Designing a nanobody against an Asp23/Gls24 family protein

A tyrosine on a β-strand, with an aspartate nearby, was the landmark of the site on this target, an Asp23/Gls24 family envelope stress response protein from Mycoplasmopsis pulmonis. Beside the strand lay a helix bearing both hydrophobic and charged residues. All structures were modelled, and every verdict on binding was computed rather than measured.

Target sequence: MAFILGKIKNKLGENSMENLKLDIINNLKNIIGFCSLTNIDLSEAFAKKVNENKWNELILIETNEKQVSIKFALIVMDSIRLDFIMKSIKASIKNILSSYSLTIKTLDIYVRGVSCDKK

Starting nanobody: DVQLVESGGGLVQPGGSLRLSCAASGRTYLILSSGWFRQAPGKAREFVVAINSFSNPNDAVSLEGRFTISRDNAKNTVYLQINSLRPEDTAVYYCASTSAYSTSGLPDPDFYDYWGQGTLVTVSS

Folding the sequences together gives this model.
């Protein structure tokens, strides 16, 4: 019993973390209203789309036992309601975490831009 | 840019109630969370109540149950209801908002990008 919990912790090493990030990224691309991940530290005036092959660096994930803390910033479509987008993302992440036997400890989502079709 | 303006402060008697207003203007569609903080003279700024926008009021985070938060989306206005007022509630009350959703960051003043000028509430003794 206790050894199983230890294995769960070890399963979230660097390779398992990369797989979790990739799963989140792949599901985010299917969310209506999602446009791009972006740099959380840039102000809205400077935030812009980032090339997809750098997106794994833009999702911050920390784990503690069976719980995860996730933080990232988005550019979204201004024609789609923000509450619909946020609800969809939360549901997607909760579902992905369930497949890893994980639950959300914290989830922080920043919106840094609202025009996918404008530069 | 988002601008926030508080109103509704004033002198009130202990045991009374007060509703503060926070009117937002500018790019208000970016507001994903809103909150209220307060600062008494000589004290640190203290969290009062906050909510992610579009959440049920029951999902608000509050210092105490006598503080409640509500929104009027048509007016882009957030309200703080203070019930059972006490002399220790005397403070400048600040409205805050930001373009972020958070499950646990709402009490942290560093989470918020936009702040109003504050409105003074004085509870007589």

Numbering ran sequentially along each chain, without an antibody scheme. The nanobody's CDR3 paired with the target strand, its residues 99, 101 and 103 making backbone hydrogen bonds to target Val111, Ile109 and Leu107. Binder Ala100 and Phe111 lay against the landmark Tyr110, while CDR1 and CDR2 reached the helix. Each step made substitutions in the best design so far, the parent.

Ser102Gln, in CDR3, ranked far worse than the starting design. The serine had hydrogen-bonded to target Asp108, and with glutamine no reliable complex could be modelled. The longer side chain may have been unable to fit between such closely paired chains.

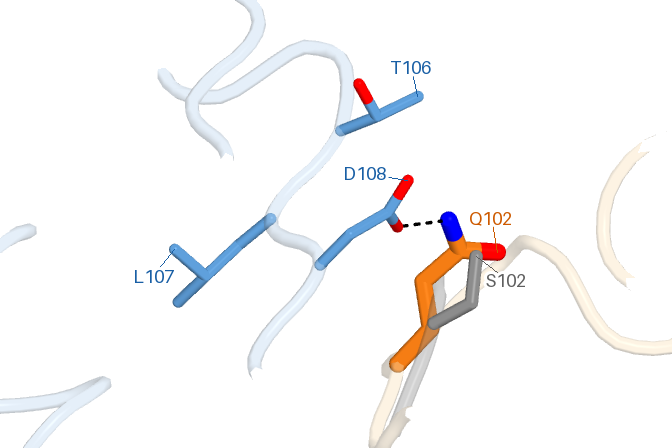
Ser102Gln is shown with the old side chain in gray, the new one in orange and target Thr106, Leu107 and Asp108 in blue. In every panel, a dashed line is a polar contact in that particular model; a bond that most other predictions lack is treated as absent in the text.

Ser53Trp/Ser55Glu, in CDR2, was predicted to be advantageous and became the parent. Neither serine had held a steady target contact, nor did the tryptophan, but Glu55 formed a salt bridge with Lys90 on the target helix. Binder Tyr101 also came to rest against that lysine, and binder Asp113 paired with target Arg112. The new charge pair at position 55 was a plausible cause, though the two substitutions were never separated.

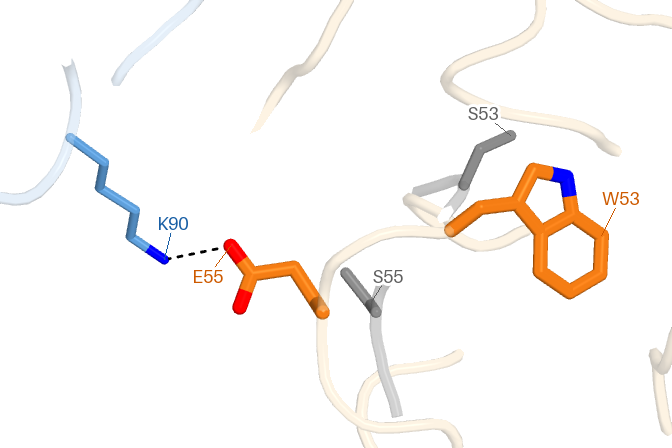
Ser53Trp/Ser55Glu is shown with target Lys90.

Ala100Lys ranked worse. Lysine still lay against target Tyr110, but binder Phe111 lost its hold on that ring and the Asp113 salt bridge to target Arg112 disappeared. A long, charged side chain may have crowded a space that suited a methyl group.

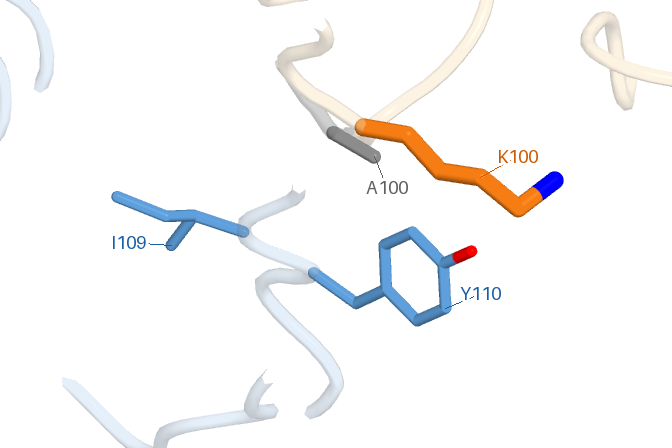
Ala100Lys is shown with target Ile109 and Tyr110.

Tyr101Asp was predicted to be severely damaging. The tyrosine had bridged the target's strand and helix, contacting Leu107 and Lys90 and hydrogen-bonding to the latter. The variant gave no dependable binding geometry. Although aspartate might have complemented the lysine, it probably could not replace a large ring among nonpolar neighbours.

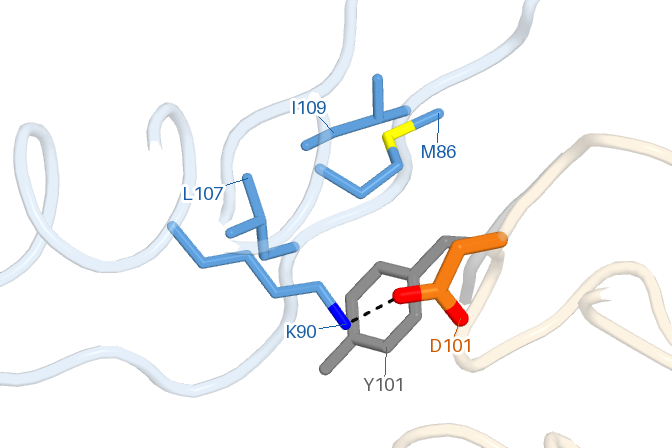
Tyr101Asp is shown with target Met86, Lys90, Leu107 and Ile109.

With Thr103Glu, the design ranked far worse. Glutamate kept the backbone pairing and packing with target Leu107 and even gained a salt bridge to target Lys90. It lost, however, the hydrogen bond from the threonine side chain to the Leu107 backbone. That short polar link, or threonine's β-branched preference for strands, apparently mattered more than another charge pair.

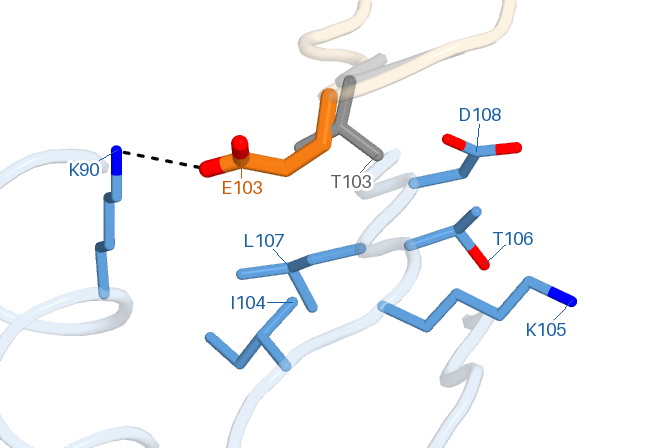
Thr103Glu is shown with target Lys90, Thr106 and Leu107.

Leu32Met, in CDR1, was predicted to be damaging. Methionine retained the contacts with target Leu82 and Met86 and extended to target Val111. Elsewhere, binder Phe54 came away from target Lys87, and binder Tyr101 no longer packed against Lys90. The compact, branched leucine may have seated the nanobody better against the helix.

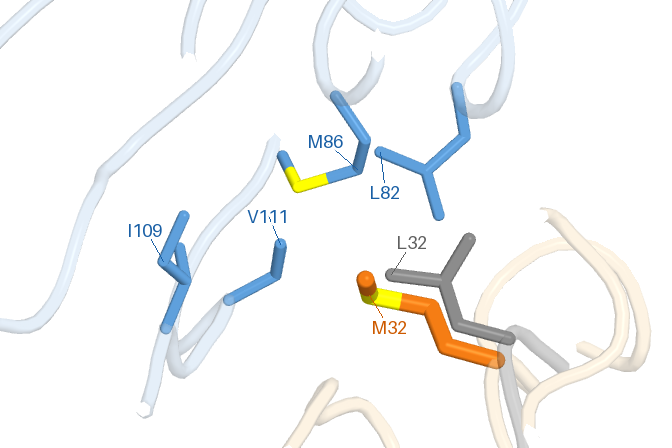
Leu32Met is shown with target Leu82, Met86, Ile109 and Val111.

Tyr29Ser/Ser104Thr was predicted to be tolerated, ranking about level with the parent, which was kept. In CDR1, Tyr29 had only grazed target Leu82 and Val114, and serine just brushed Leu82. In CDR3, threonine firmed up a faint contact with target Thr106. The binder's Phe111 and Asp113 contacts lapsed, as with Ala100Lys, so their loss need not have explained that earlier result. Both positions seemed peripheral, although opposing effects could have cancelled.

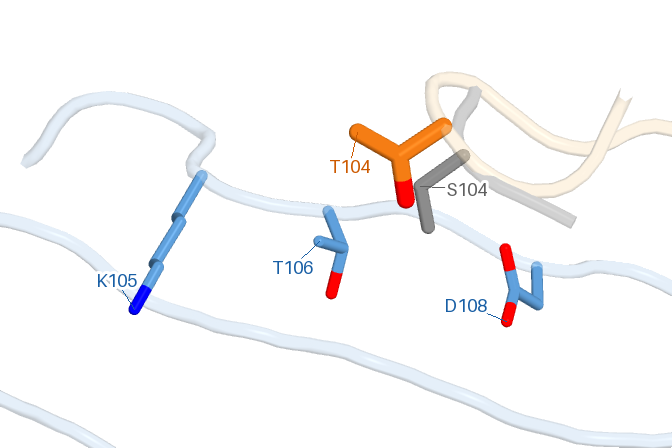
Ser104Thr is shown with target Lys105, Thr106 and Asp108.

Ala100Gly ranked much worse. Without the methyl group, packing against target Tyr110 vanished, leaving only glancing contact with target Ile109 and Val111. Glycine may also have loosened the paired strand. Together with the lysine result, this suggested a need for a side chain that was present but small.

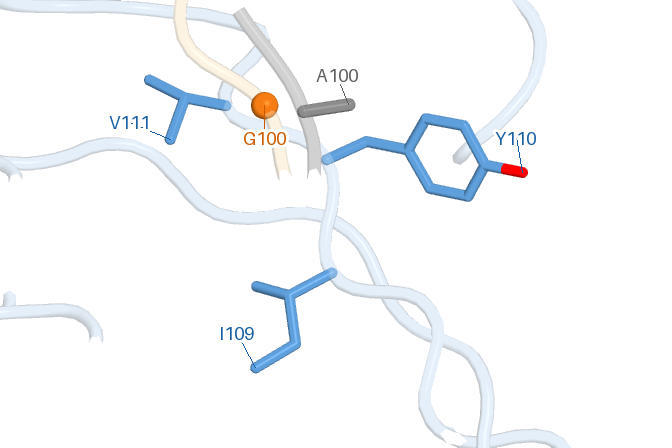
Ala100Gly is shown with target Ile109, Tyr110 and Val111.

For Ser102Ala, the prediction was strongly damaging. Removing the hydroxyl abolished the hydrogen bond to target Asp108, and alanine merely skimmed that residue and Leu107. Since glutamine had also fared badly, the position seemed to require both a hydrogen-bond donor and a short reach.

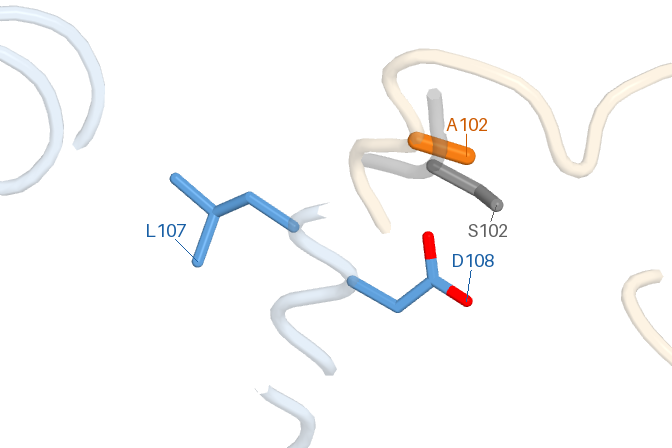
Ser102Ala is shown with target Leu107 and Asp108.

Ser99Phe, in CDR3, ranked better and was carried forward. The backbone pairing with target Val111 survived, while the serine's side-chain hydrogen bond to that residue was lost. Binder Tyr29 gained contact with target Asp78, and binder Tyr101 stopped packing against Lys90. The new ring had no steady target contact of its own, so the contacts left the gain unexplained.

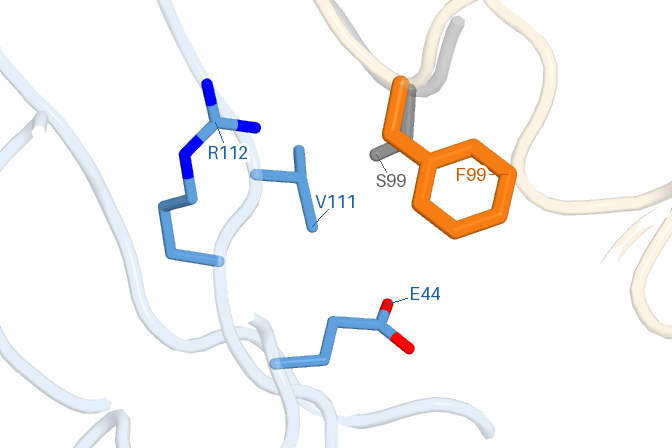
Ser99Phe is shown with target Glu44, Val111 and Arg112.

Phe99Pro ranked worse than this new parent. Proline retained a backbone hydrogen bond with target Val111, but binder Tyr29 left target Asp78, and binder Tyr101 traded packing on target Met86 for Lys90. Proline's constrained backbone may have shifted the loop unfavorably.

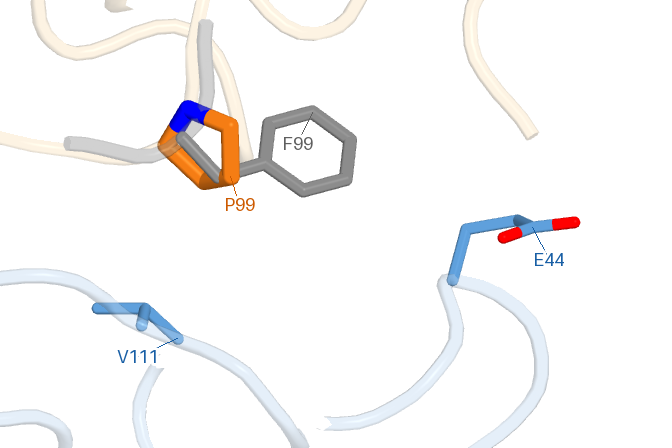
Phe99Pro is shown with target Glu44 and Val111.

Gly105Arg, in CDR3, was predicted to be advantageous, and the variant took over as parent. Glycine had made no lasting target contact, whereas arginine hydrogen-bonded to target Tyr110. Binder Ser104 also settled against target Thr106, although Tyr29 lost its contact with Asp78. The long side chain probably helped by reaching the landmark tyrosine from a previously unused position.

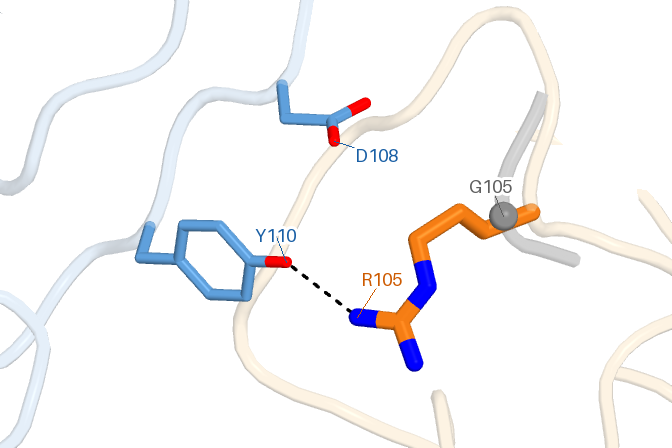
Gly105Arg is shown with target Asp108 and Tyr110.

Phe54Glu/Thr103Tyr ranked far worse. In CDR2, Phe54 had covered target Asp83, Met86 and Lys87; glutamate kept only Asp83, bringing two negative charges together, and the neighbouring Glu55 lost its salt bridge to target Lys90. Tyr103 preserved backbone pairing and packing with target Leu107 but, like Glu103 earlier, lacked threonine's extra hydrogen bond. Either substitution, or both, could have caused the drop.

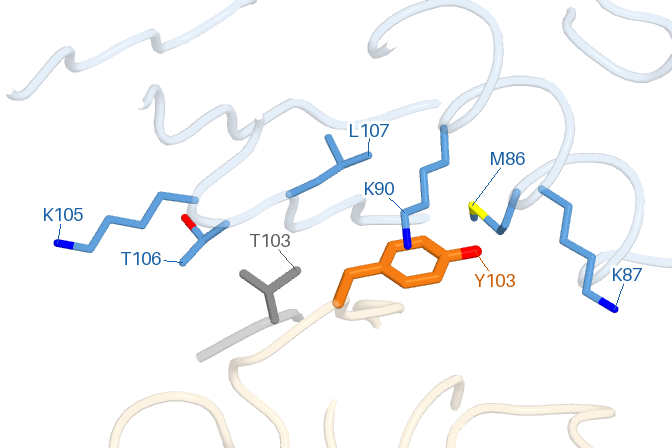
Thr103Tyr is shown with target Met86, Lys87, Lys90 and Leu107.

Phe111Tyr, in CDR3, was predicted to be tolerated, with essentially no change in rank, and the parent was retained. Both rings rested against target Tyr110, and the added hydroxyl found no target partner. Either aromatic side chain seemed able to serve.

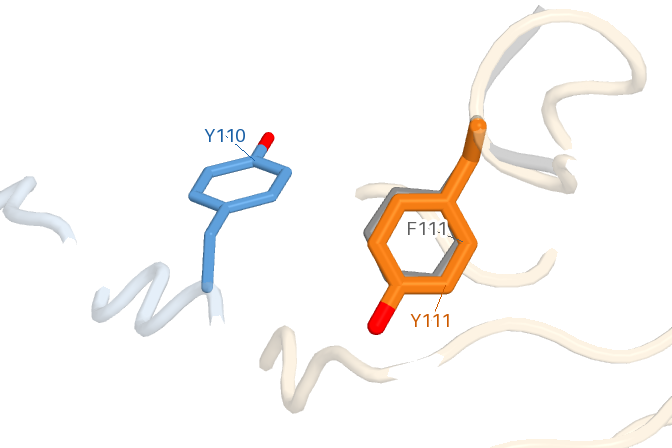
Phe111Tyr is shown with target Tyr110.

Leu32Lys was predicted to be highly damaging. Leucine had packed against target Leu82 and Met86, and the lysine variant yielded no trustworthy complex. Placing a charge on that hydrophobic patch was probably costly, consistent with the smaller penalty for nonpolar methionine.

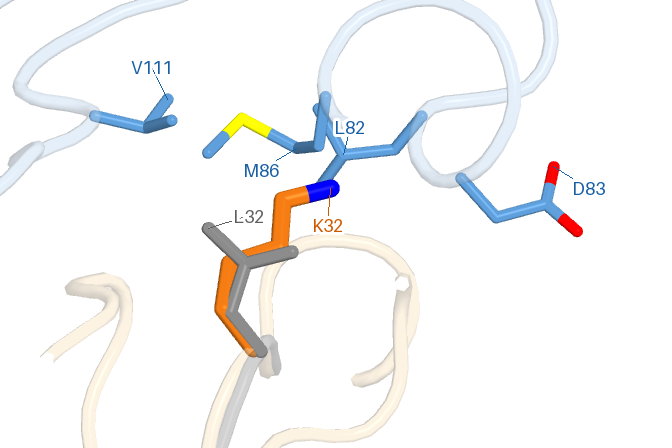
Leu32Lys is shown laid onto the parent's pose, with target Leu82, Asp83, Met86 and Val111.

The best design overall therefore carried Ser53Trp/Ser55Glu/Ser99Phe/Gly105Arg. It ranked far better than the start, and its interface was modelled with confidence.

Final nanobody: DVQLVESGGGLVQPGGSLRLSCAASGRTYLILSSGWFRQAPGKAREFVVAINWFENPNDAVSLEGRFTISRDNAKNTVYLQINSLRPEDTAVYYCASTFAYSTSRLPDPDFYDYWGQGTLVTVSS

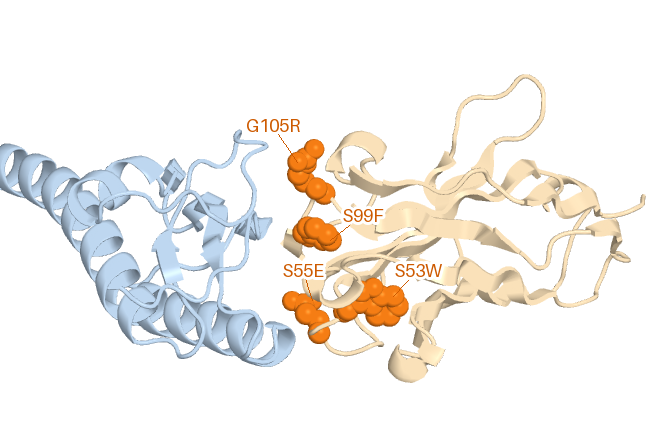
The final complex is shown with the target in pale blue, the binder in pale orange and the side chains that differ from the start as orange spheres.

Overall, the predictions favored a CDR3 that paired with the target strand from Leu107 to Val111 through closely fitted residues. On the binder, that meant a small methyl group at 100 against target Tyr110, a large aromatic at 101 between strand and helix, a short hydroxyl at 102 for target Asp108, and threonine at 103 for the Leu107 backbone. Phenylalanine was preferred at binder position 99, arginine at 105 reached target Tyr110, and either phenylalanine or tyrosine suited 111.

Against the helix, the predictions favored leucine at binder position 32 for target Leu82 and Met86. Less certainly, because they were tested only in pairs, they supported keeping Phe54 and placing glutamate at 55 opposite target Lys90, alongside Trp53. The changes to avoid were charges at binder positions 32, 100, 101 and 103, glycine or proline in the paired segment, any lengthening or trimming of Ser102, and probably an acid facing target Asp83.